# Recognition of a DUF4625 domain by a minibinder

The target was a DUF4625 domain-containing protein from *Carboxylicivirga sediminis*, possibly a single domain of a longer chain. Its binding site lay mainly on β-strands, where an exposed backbone edge ran beside hydrophobic and aromatic side chains, bordered by basic residues and loops.

Target sequence: MTNPLYPGASAPFTIKAKRLEDGSITAVTNMKSIEAICIHKHTGTEIKKFFYDPTGETKEGYVNFHVPVDKMSITATMSEAETDALEEGTYDMMVVLRYYDARFEGGVRTAKYKALWFTIKKK

Starting binder, 63 residues: MKKEKSFIDKKGVNVTVSIDEEDEDNYVLNFDVDGITAFVVEIPKQLYKGEDSFEAILDEIEV

Backbone model:
Amino acid sequence: MTNPLYPGASAPFTIKAKRLEDGSITAVTNMKSIEAICIHKHTGTEIKKFFYDPTGETKEGYVNFHVPVDKMSITATMSEAETDALEEGTYDMMVVLRYYDARFEGGVRTAKYKALWFTIKKK
Amino acid sequence: MKKEKSFIDKKGVNVTVSIDEEDEDNYVLNFDVDGITAFVVEIPKQLYKGEDSFEAILDEIEV
Repeated sequence: MTNPLYPGASAPFTIKAKRLEDGSITAVTNMKSIEAICIHKHTGTEIKKFFYDPTGETKEGYVNFHVPVDKMSITATMSEAETDALEEGTYDMMVVLRYYDARFEGGVRTAKYKALWFTIKKK
Repeated sequence: MKKEKSFIDKKGVNVTVSIDEEDEDNYVLNFDVDGITAFVVEIPKQLYKGEDSFEAILDEIEV
């Protein structure tokens, strides 16, 4: 069962980087960049876009993730006003990772993944 | 209970995704991308009430 989002709380979508050697959590600064794009599943409409670049670059049309001082995670959120305005339906998060891989031109590879974020149900 | 599935995306990259339900509050999705990078996505379980499934998440994975 999914009710309208809790007023004043946004659903978090948290991304952490892992070290392959032992599976431990490592700093997100090891990535080239991270994007997350909230998409209304039925219509394909992009609702809100989040960007993180360890060098401090920003991207037009995107907001920043919340990044703790220790940089061990990044979190995308939506405000109460934003979630109150959403149409009924399912909302996905498309995660776009740019990571270092020497096998690819320019040493950077882009990967995209979707995950279900939340569902809005009116009344 | 862990659930895991491996894919080869349209670009020939092997991706293994597993879902870990051990955390009380979150589903923890582990991604292993071609043995080169790994990352975790945490999503509150209350967002998946009722009909959420491992397969629904996997159906949304793209190349």

All structures and binding effects described here were predicted by computation rather than measured. Each design altered the working design, the best so far, and was compared with it.

## Asp34 to Tyr, Ile36 to Leu, Ile43 to Leu

The predicted effect of these changes was neutral, and the starting binder remained the working design. Loop residue 34 traded a salt bridge to target Arg103, and a likely repulsion from Asp101, for packing against Arg103 and Phe104. On the binder's fourth strand, residue 36 shifted from target Asp101 and Arg103 to Leu20, while residue 43 stayed against Phe13. Gains and losses may have cancelled.

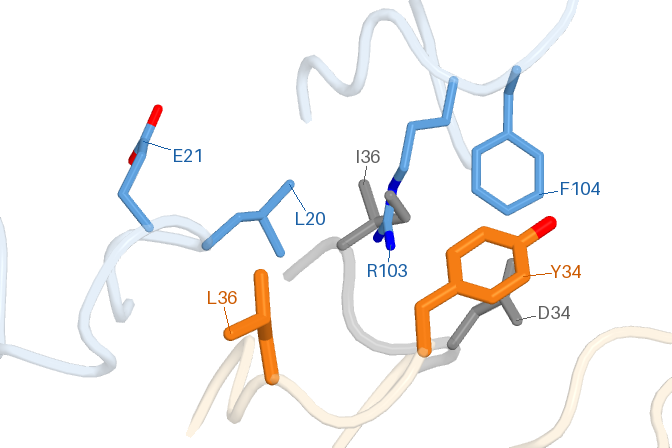
Ile36 to Leu and Asp34 to Tyr near target Leu20, Arg103 and Phe104, with old side chains gray (overlaid on the new pose), new ones orange and target residues blue. In every panel, a dashed line is a polar contact in that particular model; the text counts only contacts that most of the models share.

## Phe39 to Tyr, Glu42 to Leu, Glu62 to Gly

This design had a negative predicted effect and no reliable binding geometry. Phe39, on the fourth strand, had rested against target Leu97 and Tyr113, where a hydroxyl may have been hard to bury. The other changes removed the acidic partners of target Lys16 and Lys114, so no single cause could be assigned.

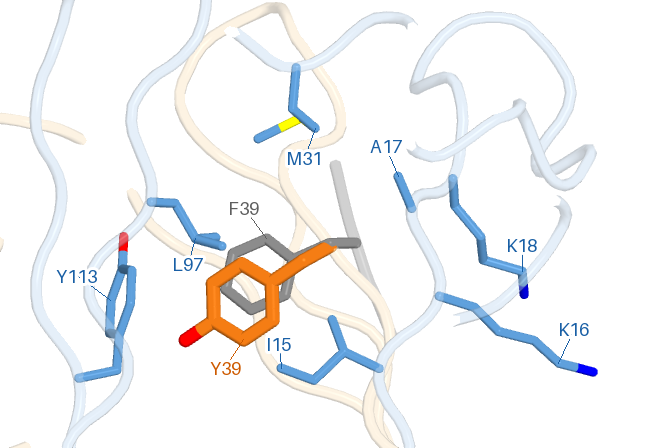
Phe39 to Tyr beside target Ile15, Leu97 and Tyr113.

## Phe39 to Met, Glu42 to Tyr, Ile57 to Val

The predicted effect was negative, and the binder could not be placed with confidence. Methionine lacked the flat ring that had met target Leu97 and Tyr113, and tyrosine could not replace the salt bridge to Lys16. Helix residue Ile57 had only grazed target Lys114, making it a less likely cause.

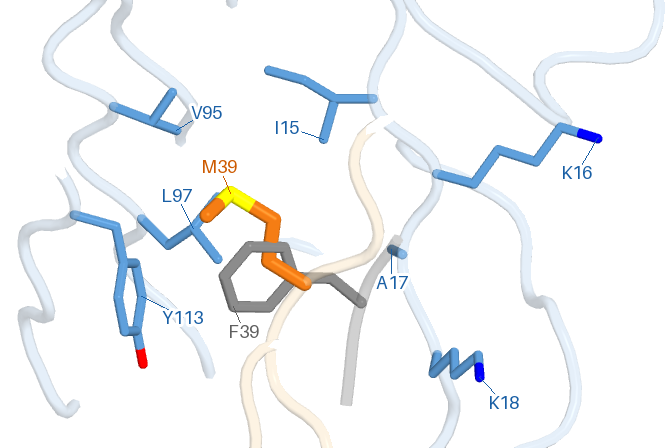
Phe39 to Met among target Val95, Leu97 and Tyr113.

## Asn30 to Ile, Pro44 to Asp, Leu47 to Lys

Together these gave a negative predicted effect and an uncertain pose. Isoleucine could not reproduce the hydrogen bond from Asn30, on the third strand, to target Lys18. Pro44 had lain against target Pro12, and loop residue Leu47 against Trp117 and Phe118; charges probably suited those nonpolar surfaces poorly.

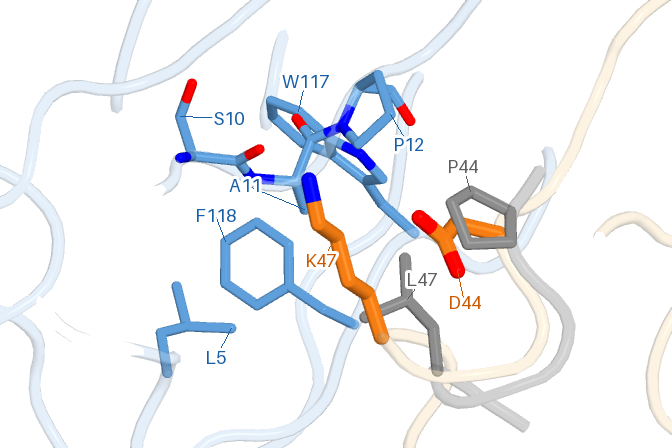
Leu47 to Lys and Pro44 to Asp, laid onto the earlier pose near target Pro12, Trp117 and Phe118.

## Lys49 to Arg, Val63 to Ser

The predicted effect was positive, and this became the working design. Terminal Ser63 lay against target Tyr113, whereas valine had only brushed Lys112. Loop residue 49 left target Met1 and found no steady partner. Elsewhere, binder Asp9 gained a hydrogen bond to target Tyr113, and Tyr48 replaced Leu47 against target Trp117. Closer engagement of Tyr113 may have been the benefit.

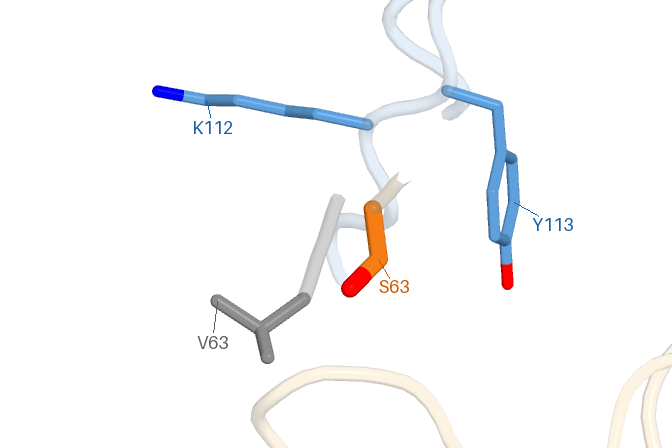
Val63 to Ser beside target Lys112 and Tyr113.

## Val13 to Leu, Val28 to Ala, Val33 to Ile

These strand changes had a positive predicted effect and were all carried forward. Leu13 kept valine's contact with target Arg109 and added Phe104; Ile33 kept Tyr113 and added Tyr99. An extra carbon at each position plausibly filled space beside the aromatic rings. Residue 28 had no lasting target contact in either form. Binder Phe39 also reached target Val95, although Val41 and Ile43 left Phe13.

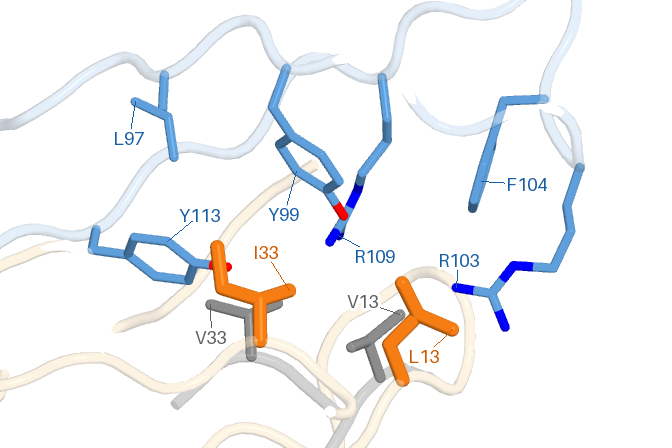
Val33 to Ile and Val13 to Leu near target Tyr99, Phe104, Arg109 and Tyr113.

## Asp9 to Glu, Ile61 to Thr, Glu62 to Lys

The predicted effect was strongly negative, leaving no dependable pose. Asp9, on the first strand, had formed a salt bridge with target Arg109, which a longer acid might still have managed. In the binder's tail, threonine reduced the nonpolar surface offered to target Tyr113, and lysine brought positive charge near Lys112 and Lys114, a possible source of repulsion.

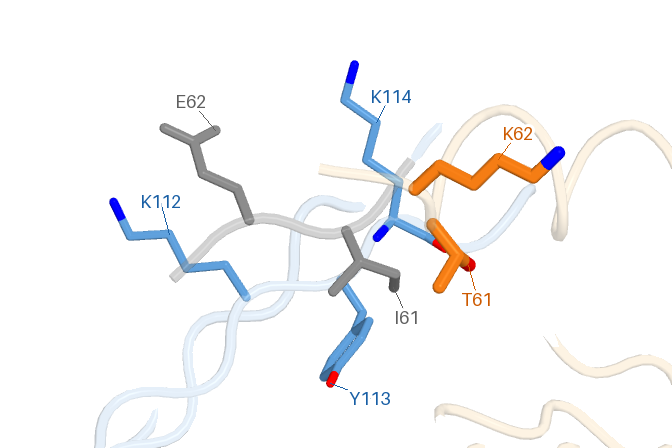
Ile61 to Thr and Glu62 to Lys beside target Lys112, Tyr113 and Lys114.

## Gln46 to Phe, Arg49 to Glu, Phe54 to Ser

A strongly positive predicted effect made this the working design. In the loop after the fourth strand, Gln46 had skimmed target Asn3, while phenylalanine also lightly touched Leu5, Ser10 and Pro12. Residue 49 packed against target Asn3 as either arginine or glutamate, and helix residue 54 had no steady target contact before or after. These small differences did not explain so large a gain.

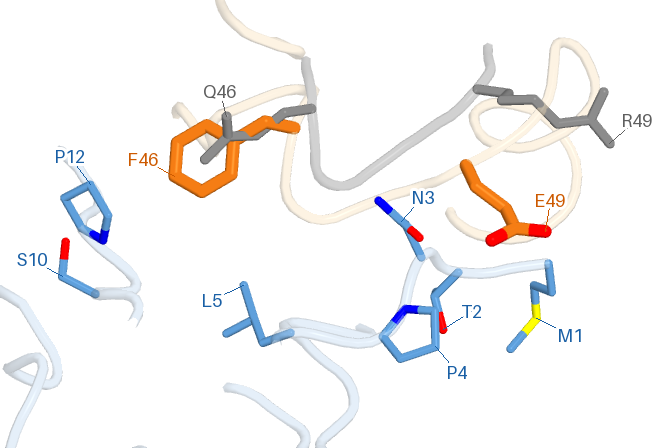
Arg49 to Glu and Gln46 to Phe near target Asn3, Leu5, Ser10 and Pro12, with the old binder laid onto the new pose.

## Asp9 to Ser, Asn30 to Asp, Asp34 to Leu

For this combination the predicted effect was strongly negative, and the pose was unresolved. Asp9 had been hydrogen-bonded to target Tyr113 and Asn30 to Lys18, while Asp34 had paired with Arg103. Aspartate might have suited the lysine, but serine had less reach and leucine could form no salt bridge. The polar contacts may have mattered collectively.

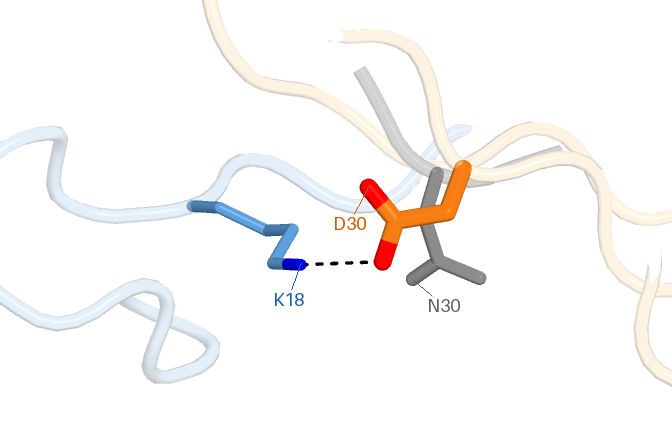
Asn30 to Asp beside target Lys18.

## Phe7 to Met, Ala38 to Gly, Ile57 to Ala

The predicted effect was strongly negative. Gly38 preserved the backbone hydrogen bond to target Lys18 but lost alanine's packing against it, and its flexibility may have loosened the fourth strand. Met7, on the first strand, still met target Tyr113, though without a ring. Ala57 grazed target Leu116, where isoleucine had made no steady contact; the smaller residue may have weakened the binder's own core.

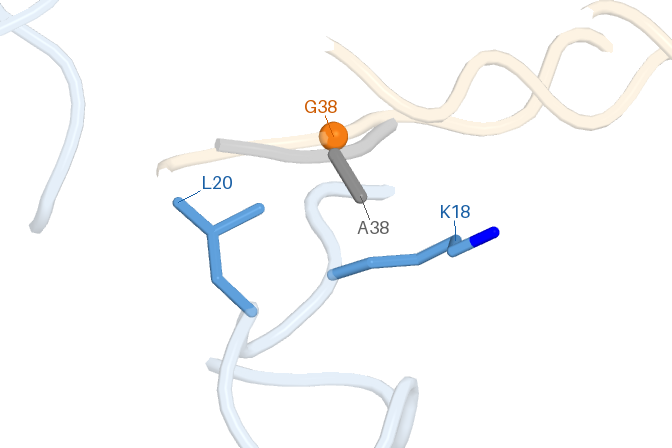
Ala38 to Gly near target Lys18 and Leu20.

## Asp32 to Leu, Phe39 to Leu, Ile43 to Thr

These changes produced a strongly negative predicted effect. Leu39 kept target Leu97 and gained Ile15 but lost Val95 and Tyr113. Thr43 gave up isoleucine's contact with target Met93 and only brushed Trp117. Residue 32 had no steady target partner either way, so thinner hydrophobic packing along the fourth strand seemed the likelier explanation.

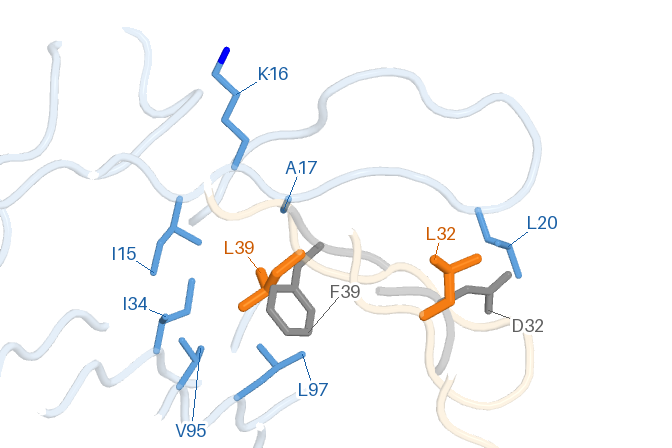
Phe39 to Leu and Asp32 to Leu, with target Ile15, Leu20, Val95 and Leu97.

## Ala38 to Gln, Phe39 to Tyr, Tyr48 to Phe

Here the predicted effect was strongly negative, even though Gln38 retained its contacts with target Lys18 and added Leu20. Tyr39 held only Leu97 of phenylalanine's three target partners. Phe48 packed against target Leu116 and Trp117 but lost tyrosine's hydrogen bonds to their backbone and its contact with Thr2. One hydroxyl had thus been added in nonpolar surroundings and another removed from its partners, and either could have been costly.

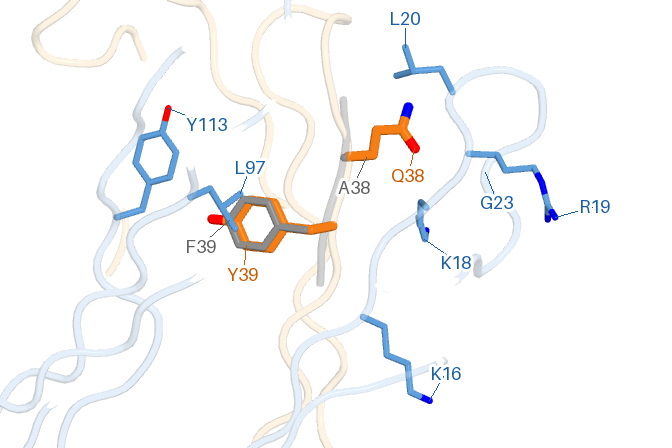
Phe39 to Tyr and Ala38 to Gln near target Lys18, Leu20, Leu97 and Tyr113.

## Ile36 to Leu, Glu49 to Asp

Though conservative, this pair had a strongly negative predicted effect. Ile36 had fitted against target Tyr99, Asp101 and Arg103, whereas leucine merely skimmed Leu20 and Arg103. The shorter Asp49 scarcely reached target Asn3. Leu36 had also appeared in the earlier neutral design, so any cost from it may have depended on its neighbors.

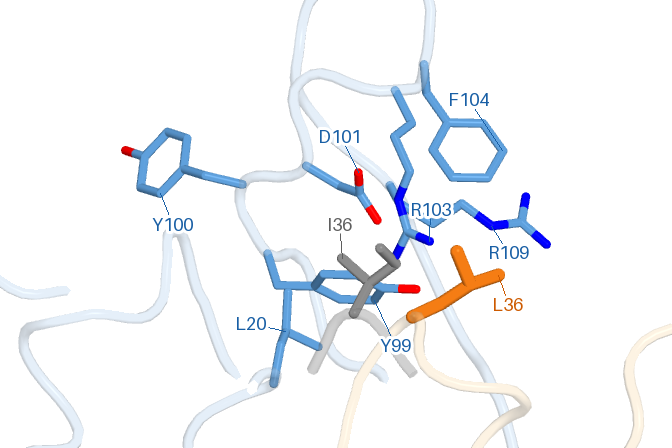
Ile36 to Leu among target Leu20, Tyr99, Asp101 and Arg103.

## Phe46 to Gln, Glu49 to Lys

Restoring these two starting residues had a negative predicted effect. Gln46 kept only a light touch on target Ser10, while Lys49 still met Asn3. Binder Val41 shifted from target Met93 to Phe13, and Phe39 lost Val95. Because Ser54 was retained, the result suggested that Phe46, Glu49 or both had contributed to the earlier gain.

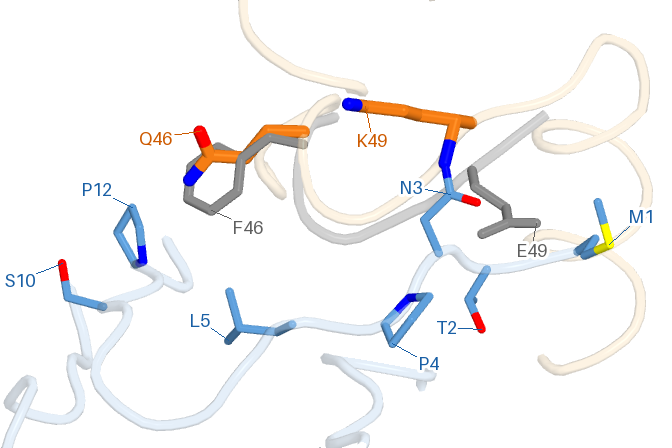
Glu49 to Lys and Phe46 to Gln near target Asn3, Leu5, Ser10 and Pro12.

## Leu47 to Ile, Ala56 to Gln, Glu62 to Arg

The predicted effect was strongly negative. Arg62 kept the backbone hydrogen bond to target Lys114 but replaced a salt bridge with a probable repulsion. Residue 47 moved from target Leu5 and Ala11 to Phe13, and helix residue 56 lost its faint contacts with Met1 and Leu116. Binder Tyr48 also lost its hydrogen bond to target Leu116.

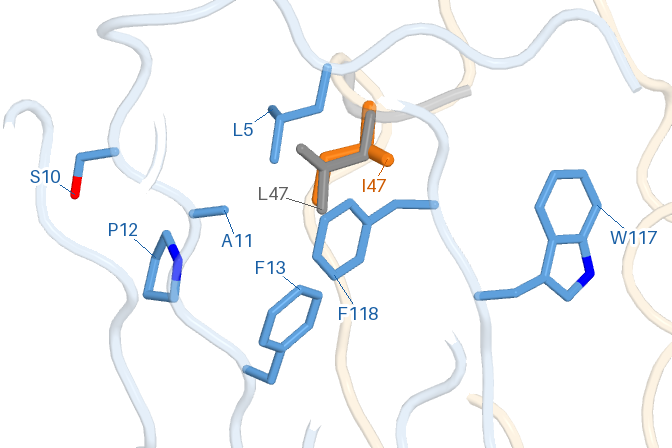
Leu47 to Ile near target Leu5, Ala11 and Phe13.

## Asp9 to Glu, Glu60 to Asp, Glu62 to Arg

This set gave a strongly negative predicted effect, although Glu9 kept the hydrogen bond to target Tyr113 and added a salt bridge to Arg109. Asp60, on the helix, only brushed the target's Leu116, which glutamate had packed against. Arg62 lost both the salt bridge and the backbone hydrogen bond to target Lys114, suggesting a loosened tail.

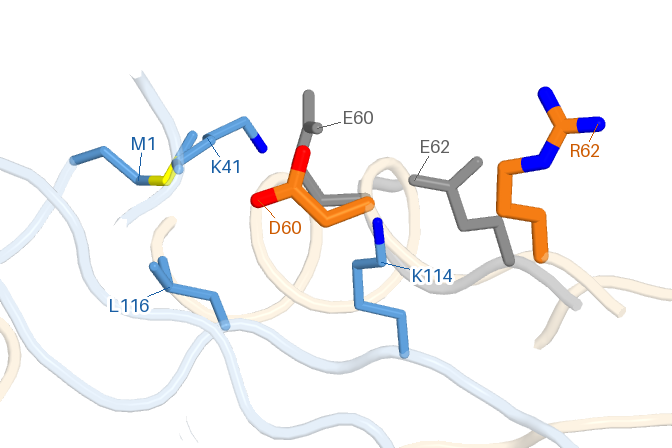
Glu60 to Asp and Glu62 to Arg near target Lys41, Lys114 and Leu116.

## What the target favored

The best design overall was the one that introduced Phe46, Glu49 and Ser54, carrying Leu13, Ala28, Ile33 and Ser63 from earlier designs. Its modelled interface was confident, and its predicted binding was far better than that of the starting binder.

Final sequence: MKKEKSFIDKKGLNVTVSIDEEDEDNYALNFDIDGITAFVVEIPKFLYEGEDSSEAILDEIES

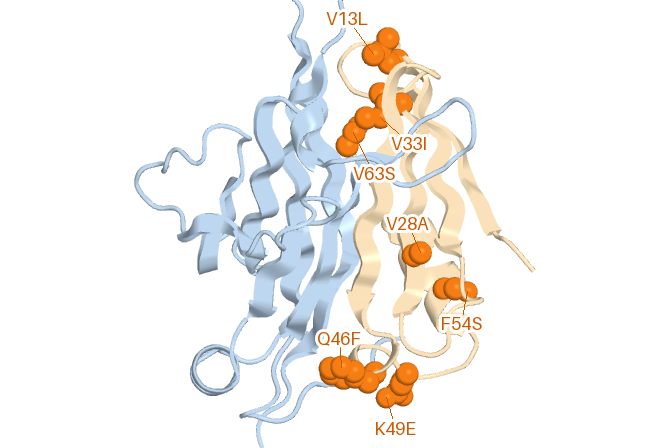
The final complex, with the target pale blue, the binder pale orange and side chains that differ from the start as orange spheres.

Because changes came in groups, the preferences at single positions remained inferences. The predictions favored a strand whose residues 38, 40 and 42 paired with the backbone of target Lys18, Lys16 and Thr14. Along it they favored alanine at 38, phenylalanine at 39 against target Val95, Leu97 and Tyr113, and branched hydrophobic residues at 36, 41 and 43. Binder Phe7, Leu13 and Ile33 extended the packing across target Tyr113, Arg109 and Tyr99.

Around this core, the predictions favored Glu42 and Glu62 opposite target Lys16 and Lys114, and hydrogen-bonding side chains at 9, 30 and 48. Near the target's N-terminus they favored Phe46 and Glu49 together, with Leu47 alongside. They weighed against designs that replaced Phe39, put a positive charge at 62, removed the Tyr48 hydroxyl, or placed charged or polar residues on the nonpolar contacts at 43, 44 and 47.